# Editing a helical minibinder against a PadR family regulator

The starting design was a 63-residue, two-helix minibinder directed at a PadR family transcriptional regulator from a Nitrososphaerales archaeon. Every structure and binding outcome here was predicted by computation, and none came from an assay.

Target sequence: MIGRGIFKYIVLQTLKDKPMHGYEIMKTISDRFSGCYAPSAGIVYPTLQMLEDLGYVTAKEESGKKVYFITDEGRKFLEEKEKVVKGIAKNHILPSERISLNKELRSFARLIMTNYWDLTPEEAGKVERIIKEARDKINSLLLEGQ

Starting binder: PLSSEERREIKEEIAQFADIFFNQVFQIIAQGRKNGESPEEIEERLDEAYYDFLELLYIVLNQ

Co-folded model of the target and the binder:
Amino acid sequence: MIGRGIFKYIVLQTLKDKPMHGYEIMKTISDRFSGCYAPSAGIVYPTLQMLEDLGYVTAKEESGKKVYFITDEGRKFLEEKEKVVKGIAKNHILPSERISLNKELRSFARLIMTNYWDLTPEEAGKVERIIKEARDKINSLLLEGQ
Amino acid sequence: PLSSEERREIKEEIAQFADIFFNQVFQIIAQGRKNGESPEEIEERLDEAYYDFLELLYIVLNQ
């Protein structure tokens, strides 16, 4: 389940593009995550109510259904978050060690995932062993930091 | 300053996002191969999903 505070951001991003009914919001979010996460009405509608209470969203009734709109305050909230994300993406505000770690993580993920379906059984076994060794070393390092 | 409970909750949220992203990557690759997309087209969609994942991860870490 996606975190409590994070889901309001996802909803606001969805409404940034256009006003939507609640069911459209659910479908758009599901499509964003390629169907790997599909929020229910039980999380979407309480989140919309909270965003209305915060002044980030407003609702208008059209043809018997509520249509939700992001407000200027909601756009402002998103703009501040987007500035931070753009800084991360451009390596603008992260410490140099975080920028370098992120590049390595991205490169590793792309290498494995783009070659995954073409691995031979022998190659898959070797890659698995390399990953297990790296994971064990990282776990040991993180336990020492405790 | 984060409490032990807050750190645990953040780790759980990160794990959930990582699981979603992991599955999403496989879906993008599987769909692209089924649809005859070029490696470059698949890579572009993977990049989009990756930066979307980073955005969510950053928000979780700055709650």

Binder helix 1 ran from the target's N-terminus, past its Phe33–Tyr37 stretch, to its Met113 and Trp117. Helix 2 formed salt bridges with the target's Arg32, Arg106 and Arg110 and lay against its Ile6, Tyr9, Val85 and Ile88. Each design was compared with the parent sequence, the best found up to then, and replaced it only if predicted to be better.

## Design 1: F21Y/A30K/D52F

The predicted binding outcome for F21Y/A30K/D52F was a gain, making this the parent sequence. Binder Asp52 had formed a salt bridge with target Arg32, whereas Phe52 rested against both Arg32 and Phe33. An aromatic ring can cover an arginine's flat surface and meet another ring, which may explain the gain. Positions 21 and 30 had no steady target contact before or after, although their effects were not isolated.

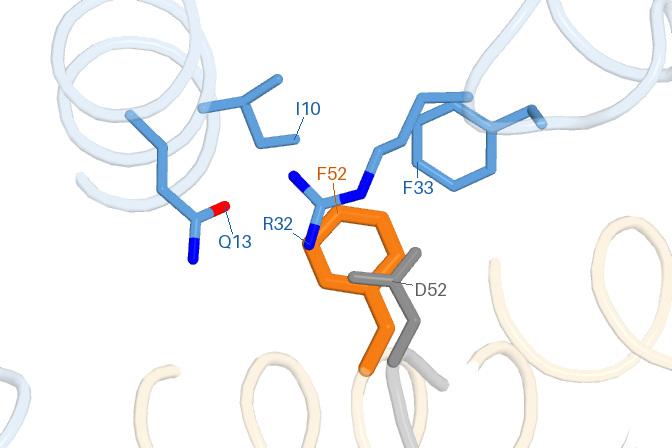
D52F near target Arg32 and Phe33, with the old side chain gray, the new one orange and target residues blue. These views use one predicted model apiece and draw its polar contacts as dashes; the discussion ignores those that don't recur across predictions.

## Design 2: Y58V/I59V/L61A

Y58V/I59V/L61A seemed to favor complex formation in the model, and all three edits were carried forward. On helix 2, Val58 kept tyrosine's contacts with target Val85 and Ile88. Val59 still met target Ile6 and Tyr9 but no longer Val85, and position 61 stayed clear of the target. Smaller side chains may have seated the helix more comfortably, though no new contact explained the gain.

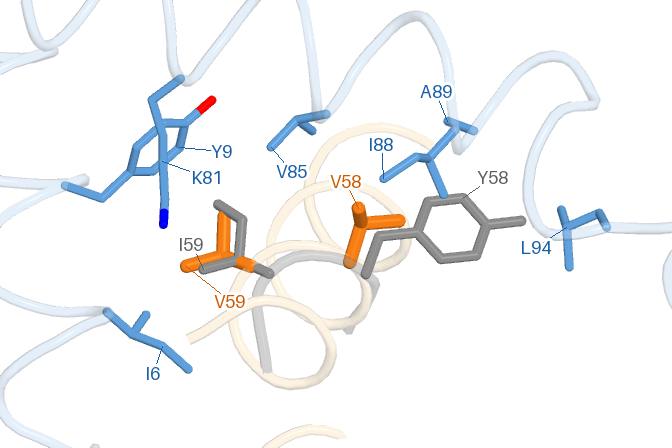
Y58V/I59V near target Ile6, Tyr9, Val85 and Ile88.

## Design 3: I20L/L46I/Q63M

The I20L/L46I/Q63M variant looked like a worse binder in the prediction. Leu20 kept isoleucine's contacts with target Ile2, Phe33 and Tyr37 and added Cys36. Terminal Met63 lay more fully against target Gly5 and Ile6, while position 46 still only grazed target Arg110. The added contacts left the loss unexplained.

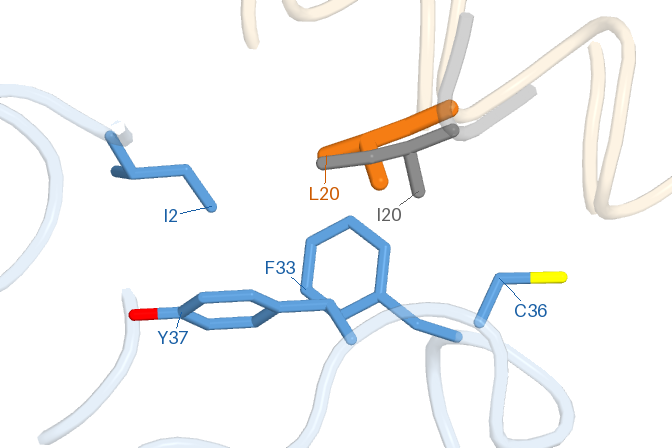
I20L among target Ile2, Phe33, Cys36 and Tyr37.

## Design 4: Q24R/N62G

With Q24R/N62G in place, predicted binding was much weaker, and the complex could not be modelled reliably. Binder Gln24 had hydrogen-bonded to the target's Arg32 backbone and Ser34, whereas Asn62 had only brushed the target. Losing glutamine's compact, neutral amide was the likelier cause.

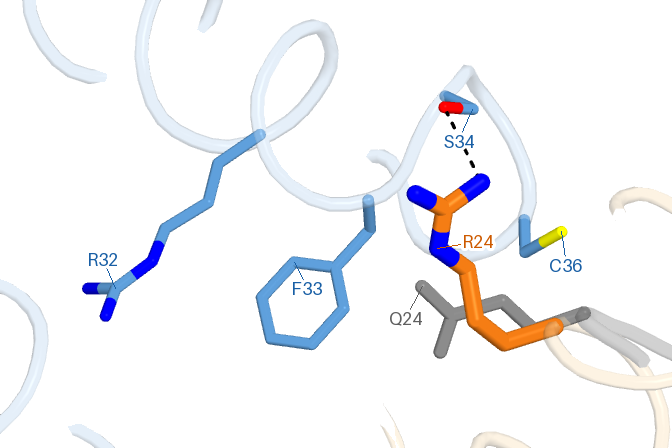
Q24R beside target Arg32, Phe33 and Ser34.

## Design 5: I20M/L56V

In predicted binding, I20M/L56V was a large step backward, with no dependable placement of the binder. Ile20 and Leu56 had both contacted target Phe33, one from each helix. Flexible methionine and shorter valine may have fitted that hydrophobic patch poorly.

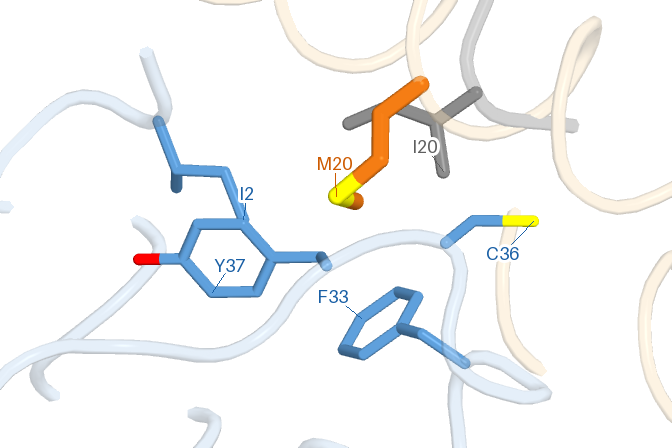
I20M near target Ile2, Phe33 and Tyr37.

## Design 6: Q27T/E55R

Swapping in Q27T/E55R gave a weaker predicted binder. Arg55 still lay against target Tyr9 and Val85 but lost glutamate's hydrogen bonds to Tyr9 and Gln13. Those bonds apparently mattered more than relieving repulsion from target Glu82. Position 27 remained at the fringe of target Ser34 and Cys36.

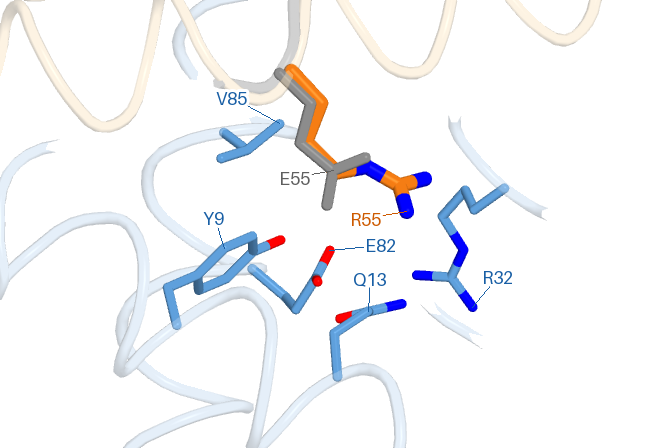
E55R near target Tyr9, Gln13, Glu82 and Val85.

## Design 7: E13F/L46I/V58Q

The computed outcome for E13F/L46I/V58Q was a large loss. Phe13 could not replace glutamate's hydrogen bond to the target's Gly3 backbone, and neither it nor Ile46 made steady target contact. Gln58 still met target Val85 and Ile88, but a polar amide probably suited those hydrocarbon side chains poorly.

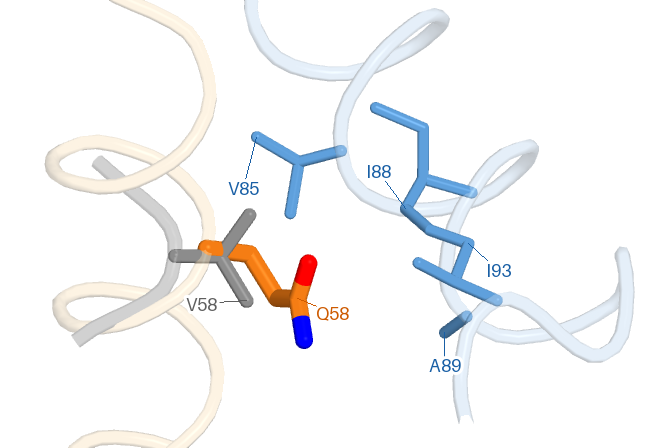
V58Q against target Val85 and Ile88.

## Design 8: I29R/F52E/V59A

I29R/F52E/V59A seemed to strongly disfavor complex formation, and the prediction gave no trustworthy arrangement. Binder Ile29 had touched target Met113 and Thr114, Phe52 had covered Arg32 and Phe33, and Val59 had met Ile6 and Tyr9. Charging two nonpolar contacts and shortening another plausibly weakened several patches at once.

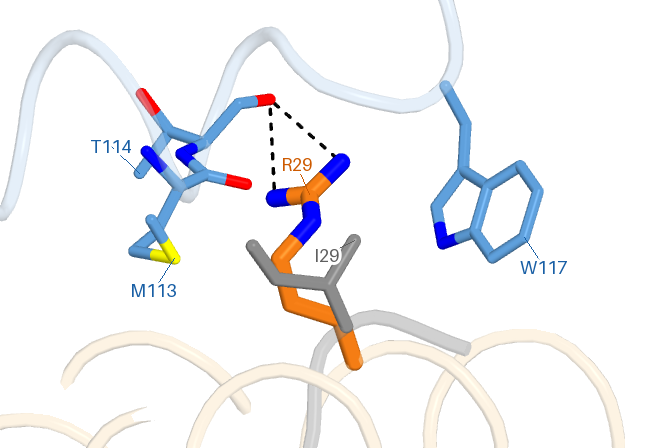
I29R near target Met113, Thr114 and Trp117.

## Design 9: L46F/F52M/V58A

The L46F/F52M/V58A variant looked like a far worse binder in the model. Phe46 made fuller contact with target Arg110, while Met52 and Ala58 kept their predecessors' partners. Elsewhere, binder Gln24 lost its packing against target Ser34. These small changes did not explain so large a drop, though methionine and alanine may have covered their patches less well.

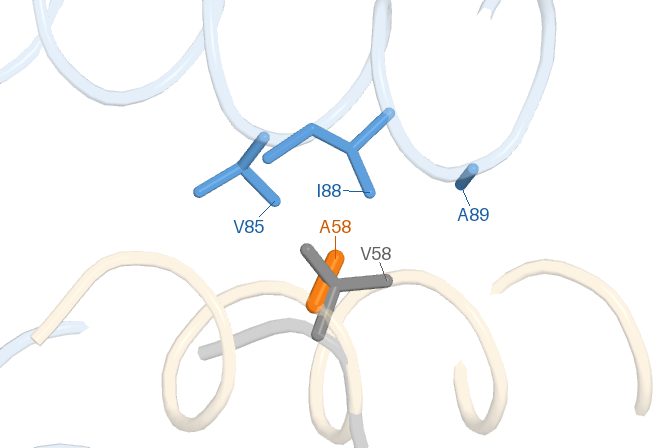
V58A near target Val85, Ile88 and Ala89.

## Design 10: F26M/Y50G/F52N

With F26M/Y50G/F52N, computed binding was much weaker. Met26 kept phenylalanine's contacts with target Met113, Tyr116 and Trp117. Gly50 lost tyrosine's hydrogen bond to target Asn102 and its contact with Arg106, and glycine also tends to destabilize helices. Asn52 traded aromatic packing for a hydrogen bond to target Arg32. Any of these could have contributed.

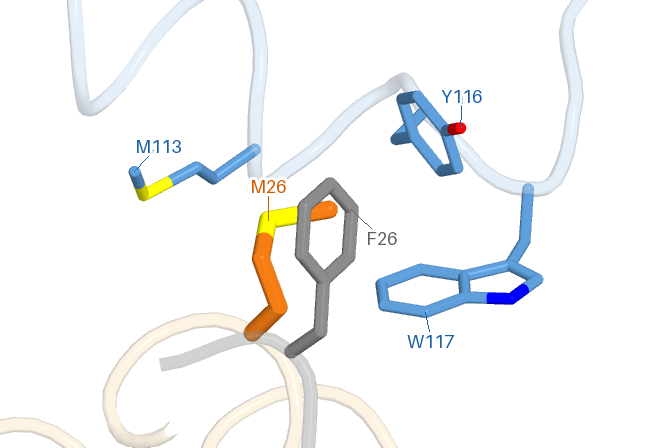
F26M against target Met113, Tyr116 and Trp117.

## Design 11: E13Q/Q16I/F17L

E13Q/Q16I/F17L was a predicted improvement and became the parent sequence. Binder Gln13 hydrogen-bonded to the backbone of target Met1 as well as Gly3, perhaps because an amide can both donate and accept. Ile16 gave up glutamine's backbone bonds but stayed against target Met1. Leu17 kept the contacts with target Ile2 and Ile6.

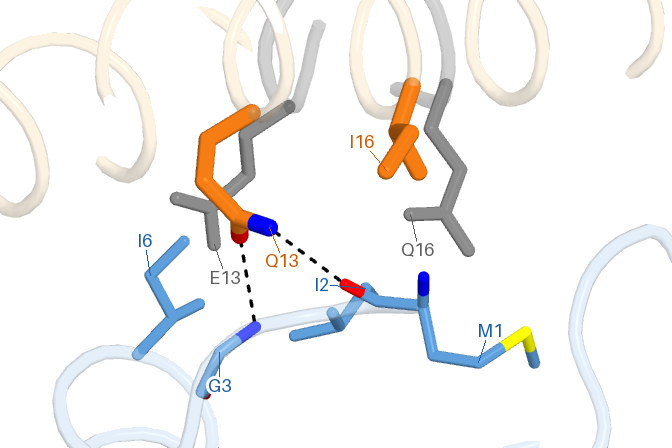
E13Q/Q16I beside target Met1, Ile2 and Gly3.

## Design 12: E55D/L56Y

Introducing E55D/L56Y weakened predicted binding. Asp55 kept the hydrogen bonds to target Tyr9 and Gln13, but the shorter side chain no longer reached Val85 or Lys86. Tyr56 retained leucine's contacts and added bonds to target Gln13 and Arg32, while binder Phe52 lost target Phe33. The new bonds apparently did not repay the lost packing.

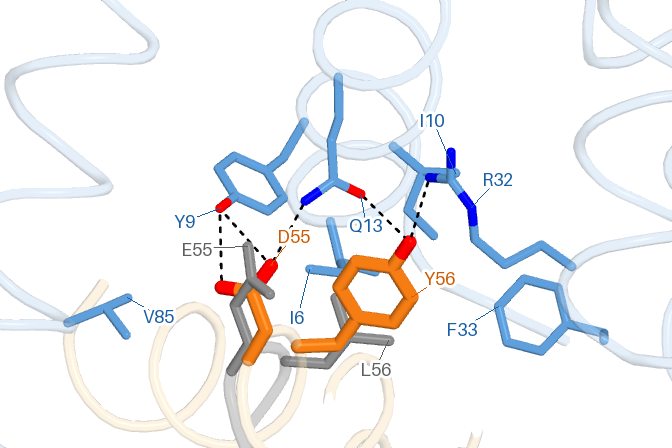
E55D/L56Y near target Tyr9, Gln13, Arg32 and Phe33.

## Design 13: I16Y/Q24L/V58W

The predicted result of I16Y/Q24L/V58W was a large loss. Tyr16 and Trp58 touched more target residues than before, with tryptophan reaching Val84 and Ile93. However, Leu24 could not hydrogen-bond to target Arg32 or Ser34, and binder Gln13 lost its backbone bonds. Extra bulk seemed a poor substitute for these polar anchors.

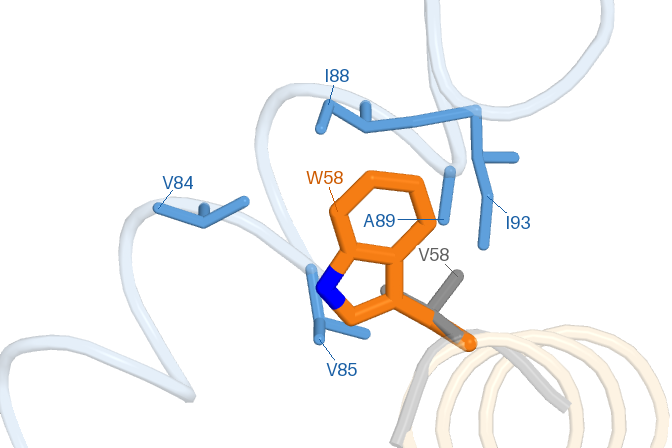
V58W among target Val84, Val85, Ile88 and Ile93.

## Design 14: I16V/D47E/F52N

I16V/D47E/F52N seemed to disfavor complex formation in the model. Val16 still touched target Met1, and Glu47 kept the salt bridges to target Arg106 and Arg110. Asn52 again bonded to target Arg32 but abandoned Phe33, making it the leading suspect, although binder Gln13 also lost its bond to target Met1.

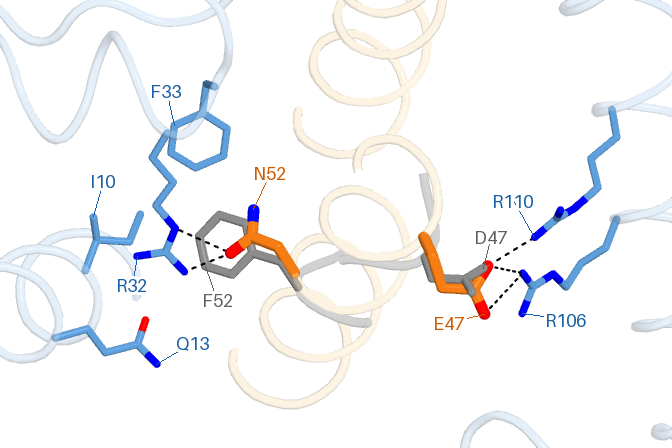
D47E/F52N with target Arg32, Phe33, Arg106 and Arg110.

## Design 15: E43L/F52D/E55G

The E43L/F52D/E55G variant was predicted to be a worse binder. Leu43 lost the salt bridge to target Arg110, and Gly55 lost the hydrogen bonds to target Tyr9 and Gln13. Asp52 restored the original salt bridge to target Arg32 at the expense of the ring's packing, which apparently did not compensate.

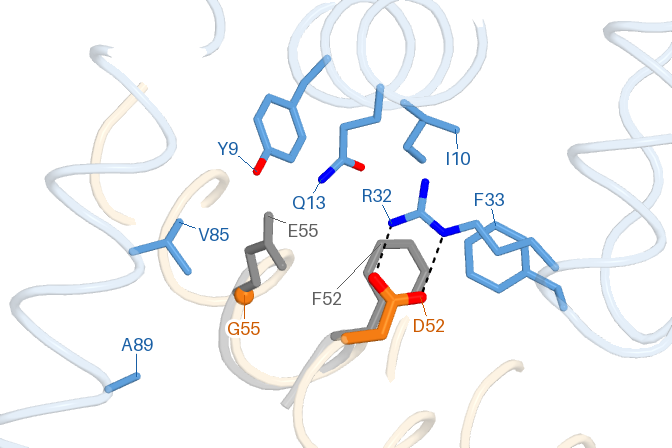
F52D/E55G near target Tyr9, Gln13, Arg32 and Phe33.

## Design 16: Q24E/I28Y/L54A

With Q24E/I28Y/L54A, predicted binding was far weaker and the binder's placement uncertain. Ile28 and Leu54 had only skimmed the target. Glutamate resembles glutamine in shape but cannot donate a hydrogen bond, so it may have broken the hold on the target's Arg32 backbone and Ser34.

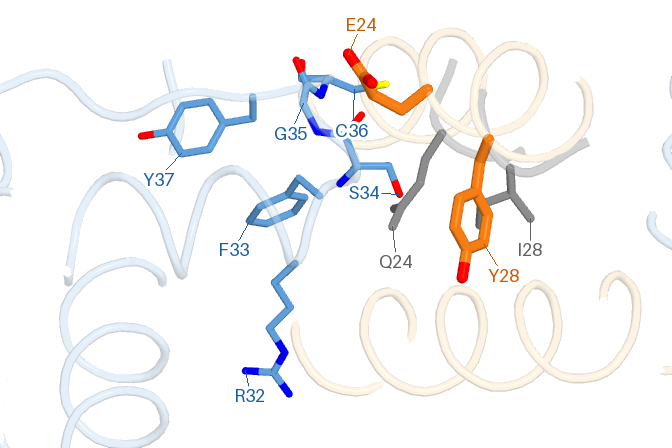
Q24E/I28Y near target Arg32 and Ser34, with the variant laid onto the earlier design's pose.

## Design 17: R33Q/V60A

In predicted binding, R33Q/V60A was an improvement, and it was kept. Binder Arg33 had bonded to the target's Thr114 backbone, touched Trp117 and paired with Asp118, whereas Gln33 only grazed Arg110 and Thr114. Ala60 still met target Ile6. Elsewhere, binder Tyr21 gained a hydrogen bond to target Asn102, and Phe22 and Phe26 gained target Leu105 and Ala109 while shedding other contacts. The benefit may have come from this resettling.

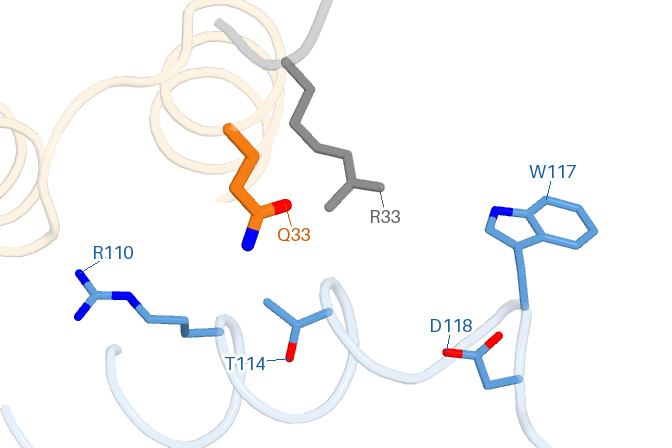
R33Q near target Arg110, Thr114, Trp117 and Asp118.

## The resulting binder

Design 17 was the best overall, combining the edits of designs 1, 2, 11 and 17. It was predicted to bind far better than the start, with a confidently modelled interface.

Final sequence: PLSSEERREIKEQIAILADIYFNQVFQIIKQGQKNGESPEEIEERLDEAYYFFLELLVVAANQ

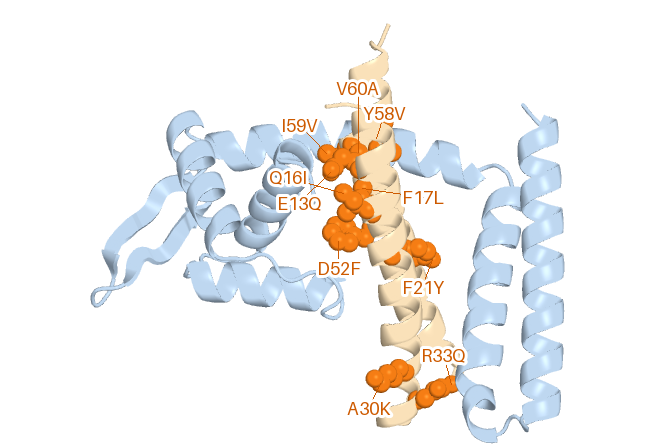
The final complex, with the target pale blue, the binder pale orange and side chains that differ from the start as orange spheres.

## What this target wants

Because edits came in groups, preferences at single positions remained inferences. The predictions favored a hydrophobic center around target Phe33, supplied by binder Ile20, Phe52 and Leu56. They also favored compact nonpolar residues at binder positions 58 to 60, facing target Ile6, Tyr9, Val85 and Ile88. Binder Ile16 and Leu17 covered the target's N-terminus, and Phe26 and Ile29 covered its Ala109 and Met113.

The favored polar anchors on the binder were Gln13 for the target's N-terminal backbone, Gln24 for its Arg32 backbone and Ser34, and Glu55 for its Tyr9 and Gln13. Acidic residues at binder positions 43 and 47 complemented the target's Arg106 and Arg110.

The predictions argued against replacing binder Gln24 or Glu55, putting a polar residue at 52, or exchanging Val58 for something polar, tiny or bulky. Added contacts alone were no reliable guide to better predicted binding.